# Editing a minibinder against a Hyphomicrobiales N-acetyltransferase domain protein

Target sequence: MKARTATVGDLEDVFRDLSKRMSDEYVAAGKDPKIAYDNLMMNLKEGRAHALVQNDKTVAIIAWHEHSDAAVTLFAAREDFFNAATVRFCKRHIRQIQALAGNLPIHSTSWLRGPDVAKWFRVIGYVEREPVGGASLFELPPAASEKRIGQHEAGDEESNISAHRRTG

Starting binder sequence: MSKRNLRIFLRILAEYITEQIYYEIKHGHHHHHHHHFIRRFEGMSYRELREFFYDIAEELFRRLQ

Predicted complex (target, then binder):
């Protein structure tokens, strides 16, 4: 599996064949899939969306934006994404997104709130926090590195993100 | 509710409202019958609309502490 900057075609491919898990997540959140699509598209147009590609097939889109003290994720996936082979890659890749977001904590939410959802986030490296408004809140703490090269992340217009259920 | 959780909740609410209003502006089937409330946001980009509601959320957070 690899990650690259998402294209409109990547987003279309994923939404043409959304996984049941993503559809169930949107239902639980009371969110029309068209709204989820539009939100992902806006982040894509601002350069904050990656396509996750397996066997030359886009299996997921992850987007993010920053708001004050956190990066918040948006996610959509095909069923092919949900397998054991993706876990190790997702663990590394979410850390790459975190670096792009200035090492802010990452917030992802889930309205589906199953033990399988919590397990998925935990194995990727997230910590479960107190629920917020009936949604499960998962936080990826900032990377602790004493050897990090002093990089000042430029403040940019990409610092805002949807706070709704997004899986990383 | 903790102060941190209140702030996160208000952010989530702001995102929800932003998404709903933006969807209505871009995909609403009432082209000539937009509500007066929605019309004040016509011409705003998604990012501008999000910032507007984020500012409201932060102000509410300050007042509710």
């Amino acid at each position: 599996m690899k990650a690259r900057t998402a294209t409109v075609g990547d987003l279309e491919d994923v939404f043409r064949d959304l996984s049941k898990r993503m559809s169930d997540e949107y239902v639980a959140a009371g969110k029309d899939p068209k709204i989820a699509y539009d939100n992902l598209m806006m982040n894509l147009k601002e350069g904050r969306a990656h396509a996750l590609v397996q066997n030359d097939k886009t299996v997921a889109i992850i987007a993010w934006h920053e708001h004050s003290d956190a990066a918040v994720t948006l996610f959509a996936a095909r069923e092919d994404f949900f397998n054991a082979a993706t876990v190790r890659f997702c663990k590394r890749h979410i850390r790459q997104i975190q670096a792009l977001a200035g090492n802010l904590p990452i917030h992802s939410t889930s309205w589906l709130r199953g033990p399988d959802v919590a397990k998925w986030f935990r194995v990727i490296g997230y910590v479960e926090r107190e629920p917020v408004g009936g949604a499960s809140l998962f936080e990826l703490p900032p990377a602790a590195s004493e050897k990090r090269i002093g990089q000042h992340e430029a403040g940019d217009e990409e610092s805002n993100i949807s706070a709704h259920r997004r899986t990383g | 509710m903790s102060k941190r959780n209140l702030r996160i909740f208000l952010r989530i609410l702001a995102e929800y409202i932003t998404e709903q209003i933006y969807y209505e502006i871009k995909h609403g089937h009432h082209h000539h019958h937009h509500h007066h409330f929605i019309r004040r946001f016509e011409g705003m980009s998604y990012r501008e609309l999000r910032e507007f509601f984020y500012d409201i959320a932060e102000e509410l957070f300050r007042r509710l502490q």

The target was an N-acetyltransferase domain-containing protein from Hyphomicrobiales, and the binder was a 65-residue minibinder. The site on the target combined a helical stretch (I35, D38, N39, M42), strands (H65, H67, V72, H107, L137) and neighbouring loops (K31, D69, W111, V132).

All structures and binding outcomes described here were computed, and none was measured in the laboratory. Each design was made from the best one so far, called the baseline, and compared with it.

## Y22H and Y54R

The Y22H/Y54R variant was predicted to bind about as strongly as the starting design, which remained the baseline. The edits replaced tyrosines in binder helices 1 and 3. Neither version could be placed reliably on the target, so contacts offered no explanation.

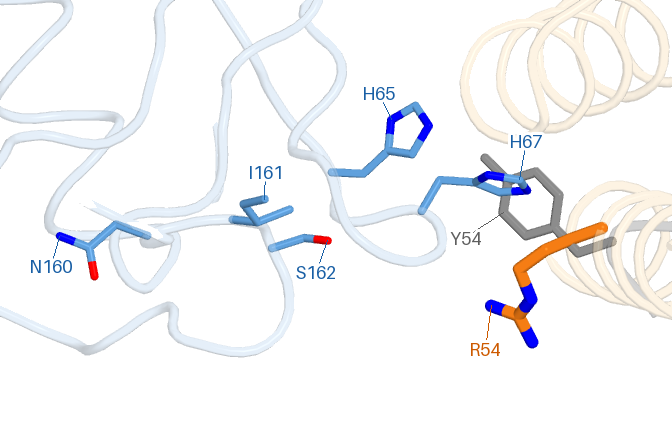
Binder edit Y54R, with the old side chain in gray, the new one in orange and target residues, including H65 and H67, in blue. Throughout, dashed lines are the polar contacts of just the one model drawn; some don't hold up in repeat predictions, and the text doesn't count them.

## R7P and Q20R

R7P with Q20R appeared detrimental to predicted binding, and the pair was dropped. Both edits lay in binder helix 1, and the binding mode was uncertain before and after. Proline may have disturbed the helix, but its effect could not be separated from that of the new arginine.

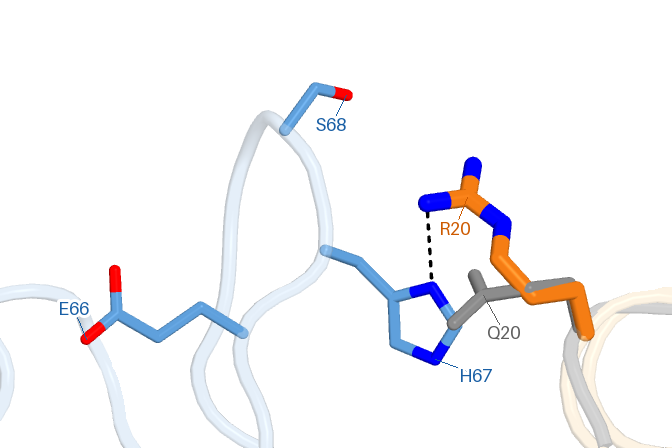
Binder edit Q20R near target E66, H67 and S68, with the old binder laid onto the new pose.

## Y46V and R47K

For the Y46V/R47K variant, modelled binding was on par with that of the baseline, which was retained. Binder helix 3 exchanged an aromatic ring for a small branched side chain, and one positive residue for another. The binder still had no well-defined position on the target.

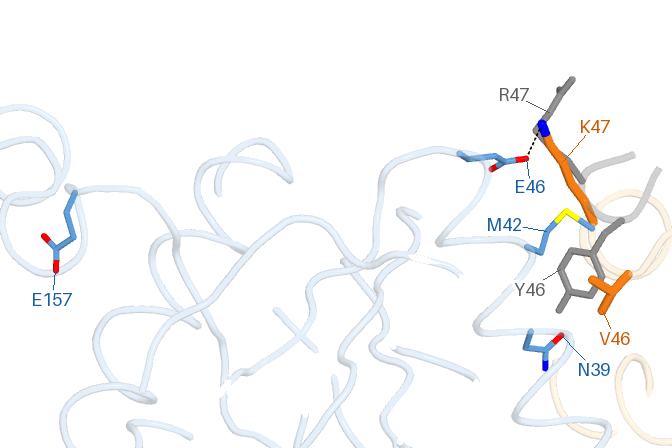
Binder edits Y46V and R47K with target N39, M42 and E46.

## E19A and Y22F

After E19A and Y22F, the binder showed a loss in predicted affinity, and neither edit was kept. Its helix 1 had given up a carboxylate and a hydroxyl, both capable of hydrogen bonding. With neither complex reliably modelled, the loss could not be traced to a contact.

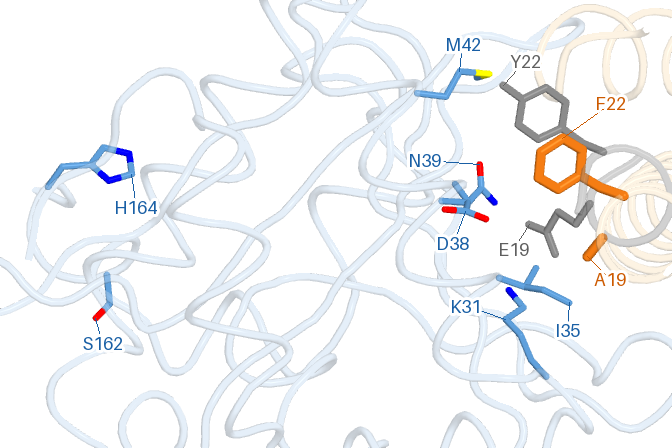
Binder edits E19A and Y22F with target K31, I35, D38 and N39.

## R50L and Y54W

The R50L/Y54W variant was predicted to bind less strongly than the baseline and was set aside. Binder helix 3 lost a positive charge and gained a larger aromatic ring. Its placement remained uncertain, leaving no structural grounds for blaming either edit.

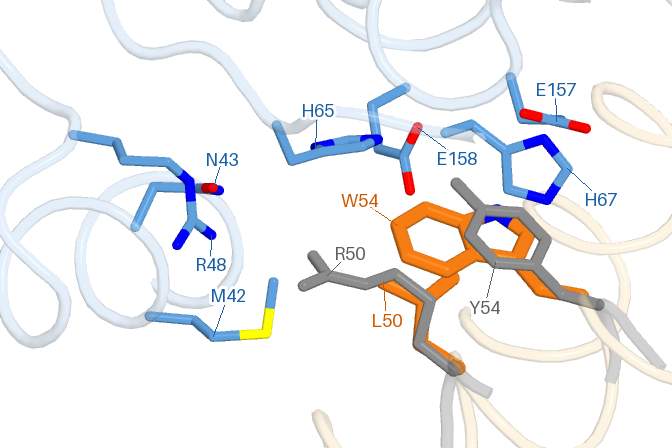
Binder edits Y54W and R50L with target M42, N43, H65 and H67.

## Y23W and R50H

Y23W with R50H appeared harmful to modelled binding, so the starting design stayed as the baseline. The edits enlarged a ring in binder helix 1 and put a shorter, mostly neutral residue in helix 3. No dependable contacts were available to account for the result.

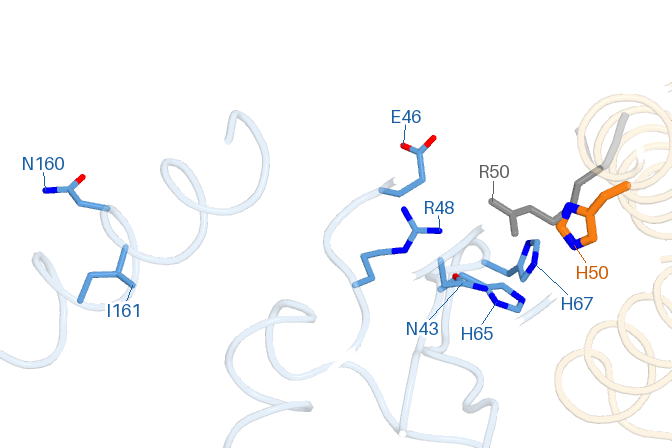
Binder edit R50H with target N43, E46, R48 and H65.

## F9Y and Y46L

For the F9Y/Y46L variant, predicted binding was stronger than that of the baseline, and both edits were carried forward. The binder now took up a well-defined position. In its helix 1, Y9 lay against target E130, V132 and L137 and formed hydrogen bonds with E130, including its backbone. In helix 3, L46 rested on target N39 and M42.

Tyrosine added a hydrogen-bonding group that phenylalanine lacked, while leucine offered a suitable nonpolar partner for methionine. Either or both could have settled the binder.

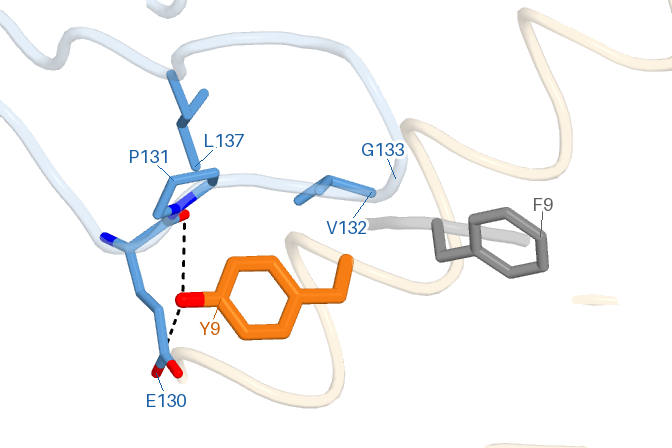
Binder edit F9Y with target E130, V132, G133 and L137.

## I8Y and R11H

After I8Y and R11H, the binder showed a large loss in predicted affinity, and the pair was discarded. In the baseline, binder I8 had packed against target H107 and L137. Binder R11, one helical turn along, had formed a salt bridge with target D69, touched V72 and hydrogen-bonded to H107.

The variant could no longer be placed reliably. Histidine probably lacked the reach and charge of arginine, and tyrosine may have been too bulky at position 8.

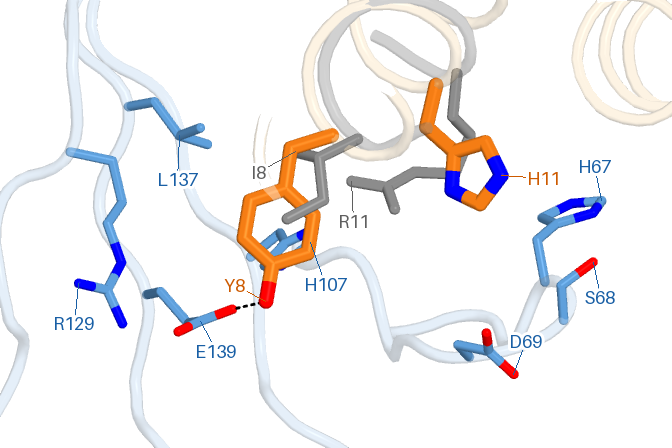
Binder edits I8Y and R11H with target D69, H107 and L137.

## I8N and R50T

The I8N/R50T variant was expected to bind about as strongly as the baseline and was not adopted. Binder N8 kept the contact with target L137 and replaced packing against H107 with a hydrogen bond. Binder R50 had hydrogen-bonded to target N39 and leaned on H65, whereas T50 found no lasting partner.

Elsewhere, binder I12 left target L137, but binder R7, L46 and Y54 gained contacts with target S68, D38 and H65, respectively. These gains and losses may have balanced.

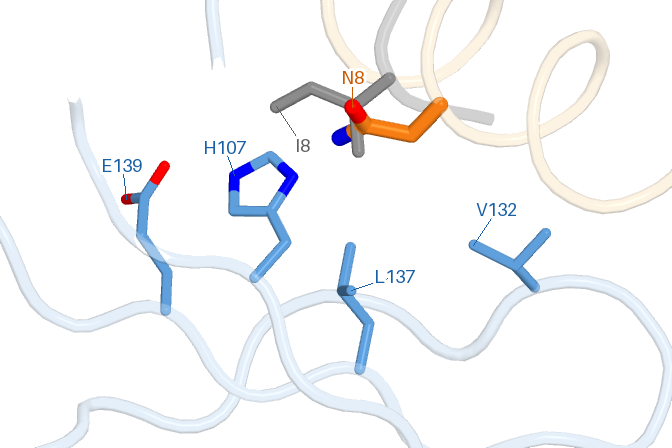
Binder edit I8N with target H107, V132 and L137.

## Y23V and Y54E

Y23V with Y54E appeared detrimental to computed binding, and the baseline stood. Binder Y23 had covered target D32 and I35, but the smaller valine reached only I35. Binder E54 still touched target H67, though without an aromatic face to offer it.

The binder also shifted. Its Y9 gained target G133, while its I12, Y22 and L46 lost target L137, D38 and N39, respectively. One or both of the replaced tyrosines may have helped to seat the helices.

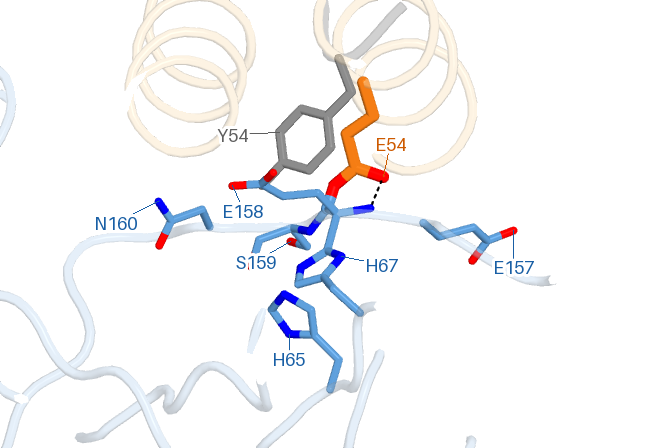
Binder edit Y54E with target H65 and H67.

## R11Y and R50K

For the R11Y/R50K variant, modelled binding was weaker than that of the baseline, and the edits were dropped. Binder R11 had engaged target D69, V72 and H107, and binder R50 had engaged target N39 and H65. Without these arginines, the binding mode became uncertain. Tyrosine could not reproduce the salt bridge, a plausible cause, although lysine at position 50 may also have contributed.

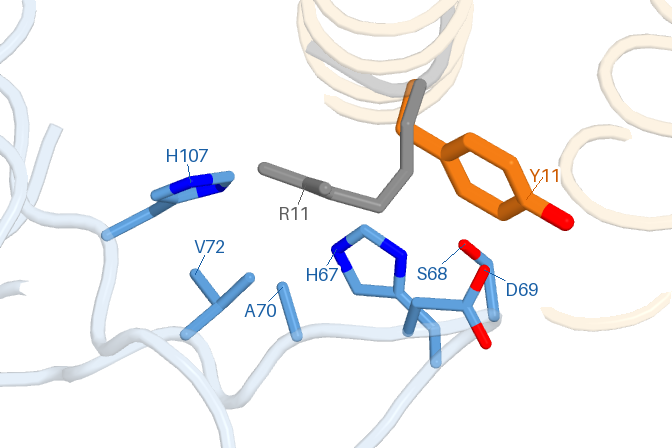
Binder edit R11Y with target D69, V72 and H107.

## N5Q and Y16R

After N5Q and Y16R, the binder showed a gain in predicted affinity and became the new baseline. In its helix 1, N5 had lacked a steady partner, and Q5 only grazed target E130. Binder R16 preserved the packing that tyrosine had made against target W111 and added a hydrogen bond to the backbone of A29.

Arginine can lie along an aromatic ring while donating hydrogen bonds, which made Y16R the likelier contributor, though it was not tested alone. Binder R7, R47 and E58 also gained contacts with target S68, M42 and H67, respectively, while binder I12 lost target L137.

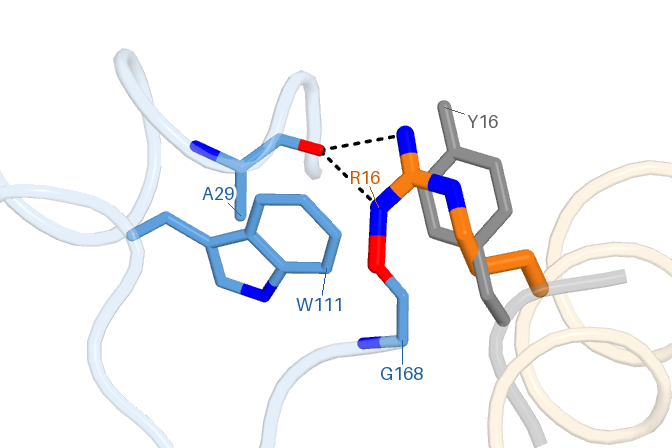
Binder edit Y16R with target A29, W111 and G168.

## I8N and R11Q

The I8N/R11Q variant was predicted to bind far less strongly and was rejected. In this baseline, binder I8 touched target H107 and L137, while binder R11 lay against target H67, V72 and H107 and hydrogen-bonded to the last. The variant had no dependable placement.

Because I8N had been tolerated alongside R50T in the previous baseline, suspicion fell mainly on R11Q. Glutamine could still donate hydrogen bonds, but it was shorter and uncharged.

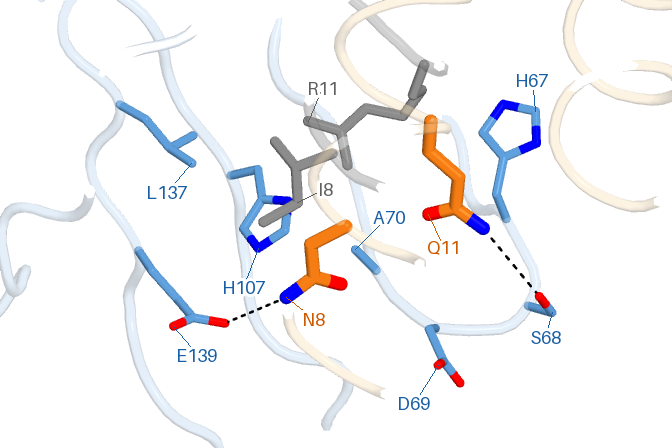
Binder edits R11Q and I8N with target H67, D69, H107 and L137.

## Y9N and R11K

Y9N with R11K appeared unfavorable for predicted binding, and neither edit was retained. Binder N9 still touched target V132, as the tyrosine had. Binder K11 gave up arginine's contacts with target V72 and H107, instead forming a salt bridge with D69 and hydrogen bonds to S68 and the H67 backbone. Binder R7 lost its bond to target S68, and binder E58 parted from target H67.

Positive charge alone thus seemed insufficient at position 11, although removing the ring at position 9 may have mattered too.

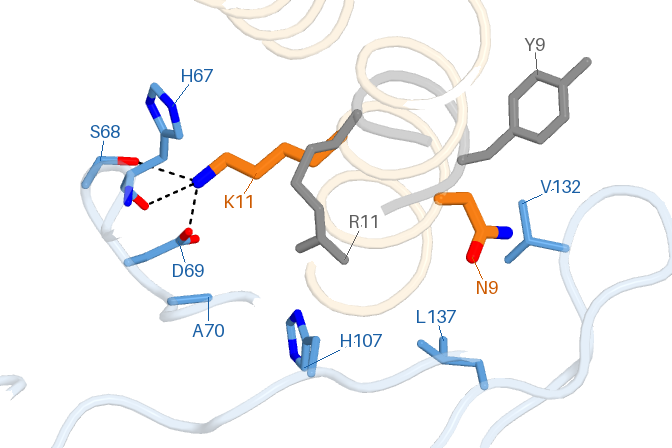
Binder edits R11K and Y9N with target H67, S68, D69, H107 and V132.

## R7K and E15K

For the R7K/E15K variant, computed binding was far weaker than that of the baseline, which stayed in place. Binder R7 had hydrogen-bonded to target S68 and paired with D69, while binder E15 had only brushed target N39. The edited binder had no clear position.

Lysine may have failed to reproduce arginine's bonding geometry. Alternatively, the charge reversal at position 15 may have been costly beside the binder's own R11 and R16.

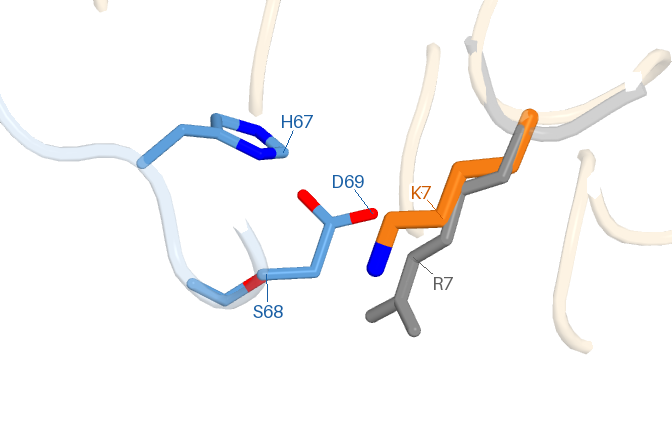
Binder edit R7K near target H67, S68 and D69, with the variant laid onto the earlier design's pose.

## R11L and I12E

After R11L and I12E, the binder showed a steep fall in predicted affinity, and the edits were discarded. Its position on the target again became uncertain. Leucine could not supply the hydrogen bond from binder R11 to target H107, and glutamate put a charge where binder I12 had met the nonpolar target V132. Either change could have accounted for the loss.

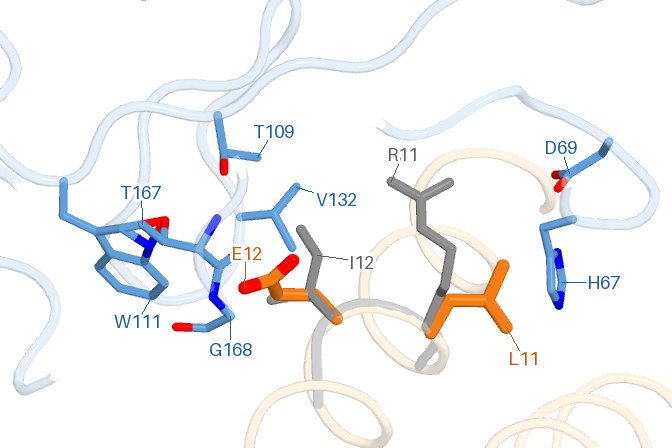
Binder edits R11L and I12E near target H67, D69 and V132, with the variant laid onto the earlier design's pose.

## E15R and E19P

The E15R/E19P variant was expected to bind much less strongly and was not kept. Binder E15 had made little contact, but E19 had packed against target K31 and I35, formed a salt bridge with K31 and hydrogen-bonded to N39. The variant could not be positioned with confidence.

Proline removed that carboxylate and probably distorted helix 1. The accompanying charge reversal at position 15 remained a possible second cause.

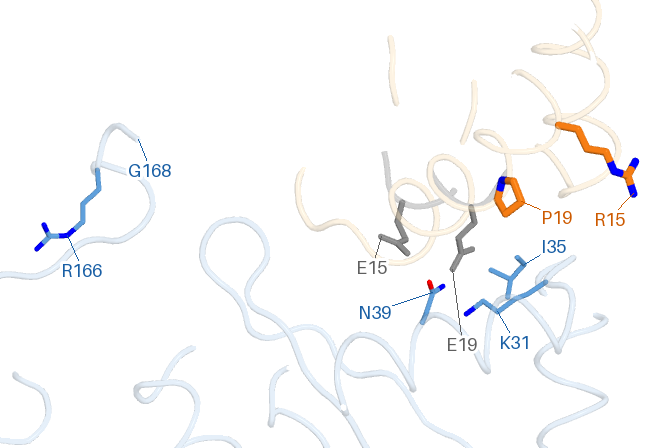
Binder edits E19P and E15R with target K31, I35 and N39.

## H27W and R50L

H27W with R50L appeared highly beneficial to predicted binding, and this design became the baseline. Binder W27 rested on target K34, as histidine had, but offered a broader ring to the lysine's hydrocarbon chain. Binder L50 lost arginine's hydrogen bond to target N39 and only skimmed M42 and H65.

Elsewhere, binder Y9 gained target G133, binder R7 lost its bond to target S68, and binder R47 approached the like-charged target R48. These contacts did not readily explain so large a gain. R50L had also been part of a poorer design when paired with Y54W in the starting sequence, so its value may have depended on context. Neither edit could be credited alone.

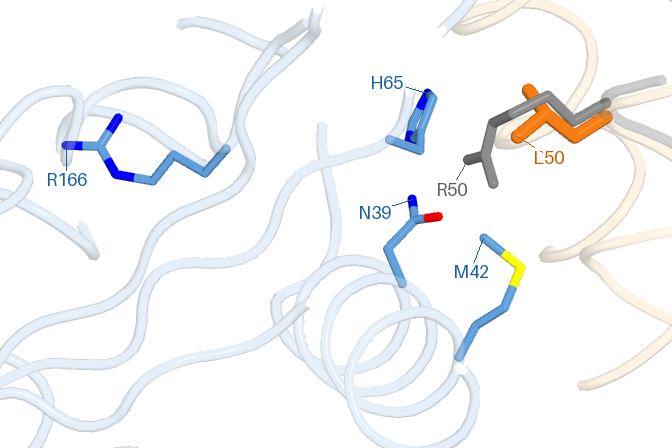
Binder edit R50L with target N39, M42 and H65.

## I12V and E19D

For the I12V/E19D variant, predicted binding was far weaker than that of the baseline, and the pair was dropped. Each edit removed just one carbon unit, yet the binder lost its defined position. Binder I12 had reached target V132, and binder E19 had spanned target K31, I35 and N39. Side-chain length probably mattered at one or both positions, although valine and aspartate are also poorer helix formers.

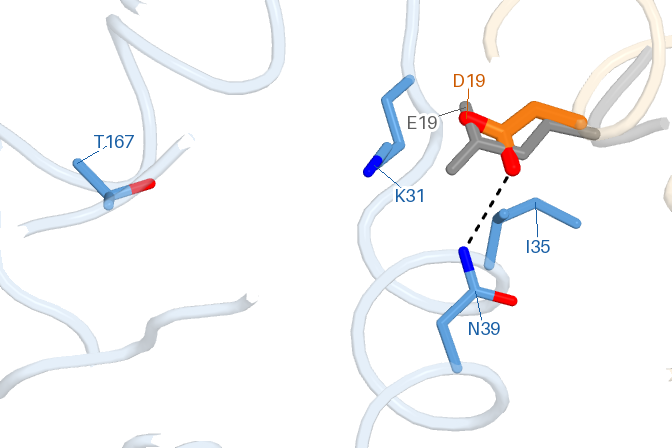
Binder edit E19D with target K31, I35 and N39.

## The best design and what the target favored

The best design carried N5Q, F9Y, Y16R, H27W, Y46L and R50L. It was predicted to bind far better than the starting design, through a confidently modelled interface.

Final binder sequence: MSKRQLRIYLRILAERITEQIYYEIKWGHHHHHHHHFIRRFEGMSLRELLEFFYDIAEELFRRLQ

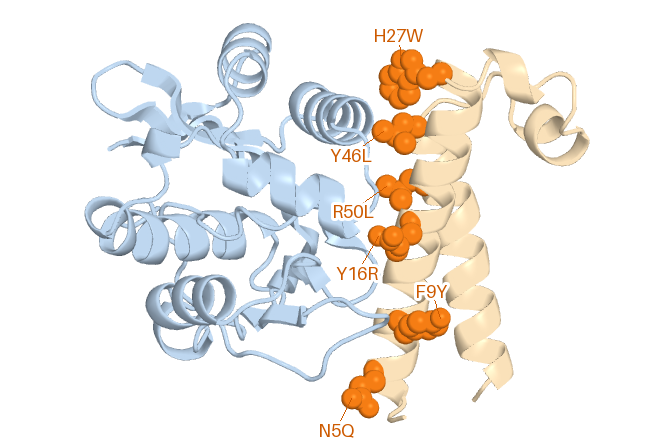
The whole final complex, with the target in pale blue, the binder in pale orange and the side chains that differ from the start as orange spheres.

Because edits came in pairs, preferences at single positions remained inferences. The predictions favored a binder whose helix 1 carried most of the interface. Near its start, I8, Y9 and I12 covered the nonpolar patch around target V132, and binder R4 paired with target E139. Arginine suited binder position 11, against target H67, V72 and H107, and position 16, against target W111 and the A29 backbone.

Farther along, the predictions favored a full-length glutamate at position 19 for target K31 and N39. Aromatic residues at binder positions 22, 23 and 27 met target D38, I35 and K34, respectively, and binder K26 paired with target D38. Helix 3 supplied L46 and R47 around target M42, a salt bridge from R47 to target E46, and Y54 against target H65 and H67. Position 50 seemed to need no strong contact.

The predictions disfavored every design that replaced binder R11 or E19, even with a residue of the same charge. They also argued against proline in helix 1, a positive residue at position 15, and a shorter or charged side chain at position 12.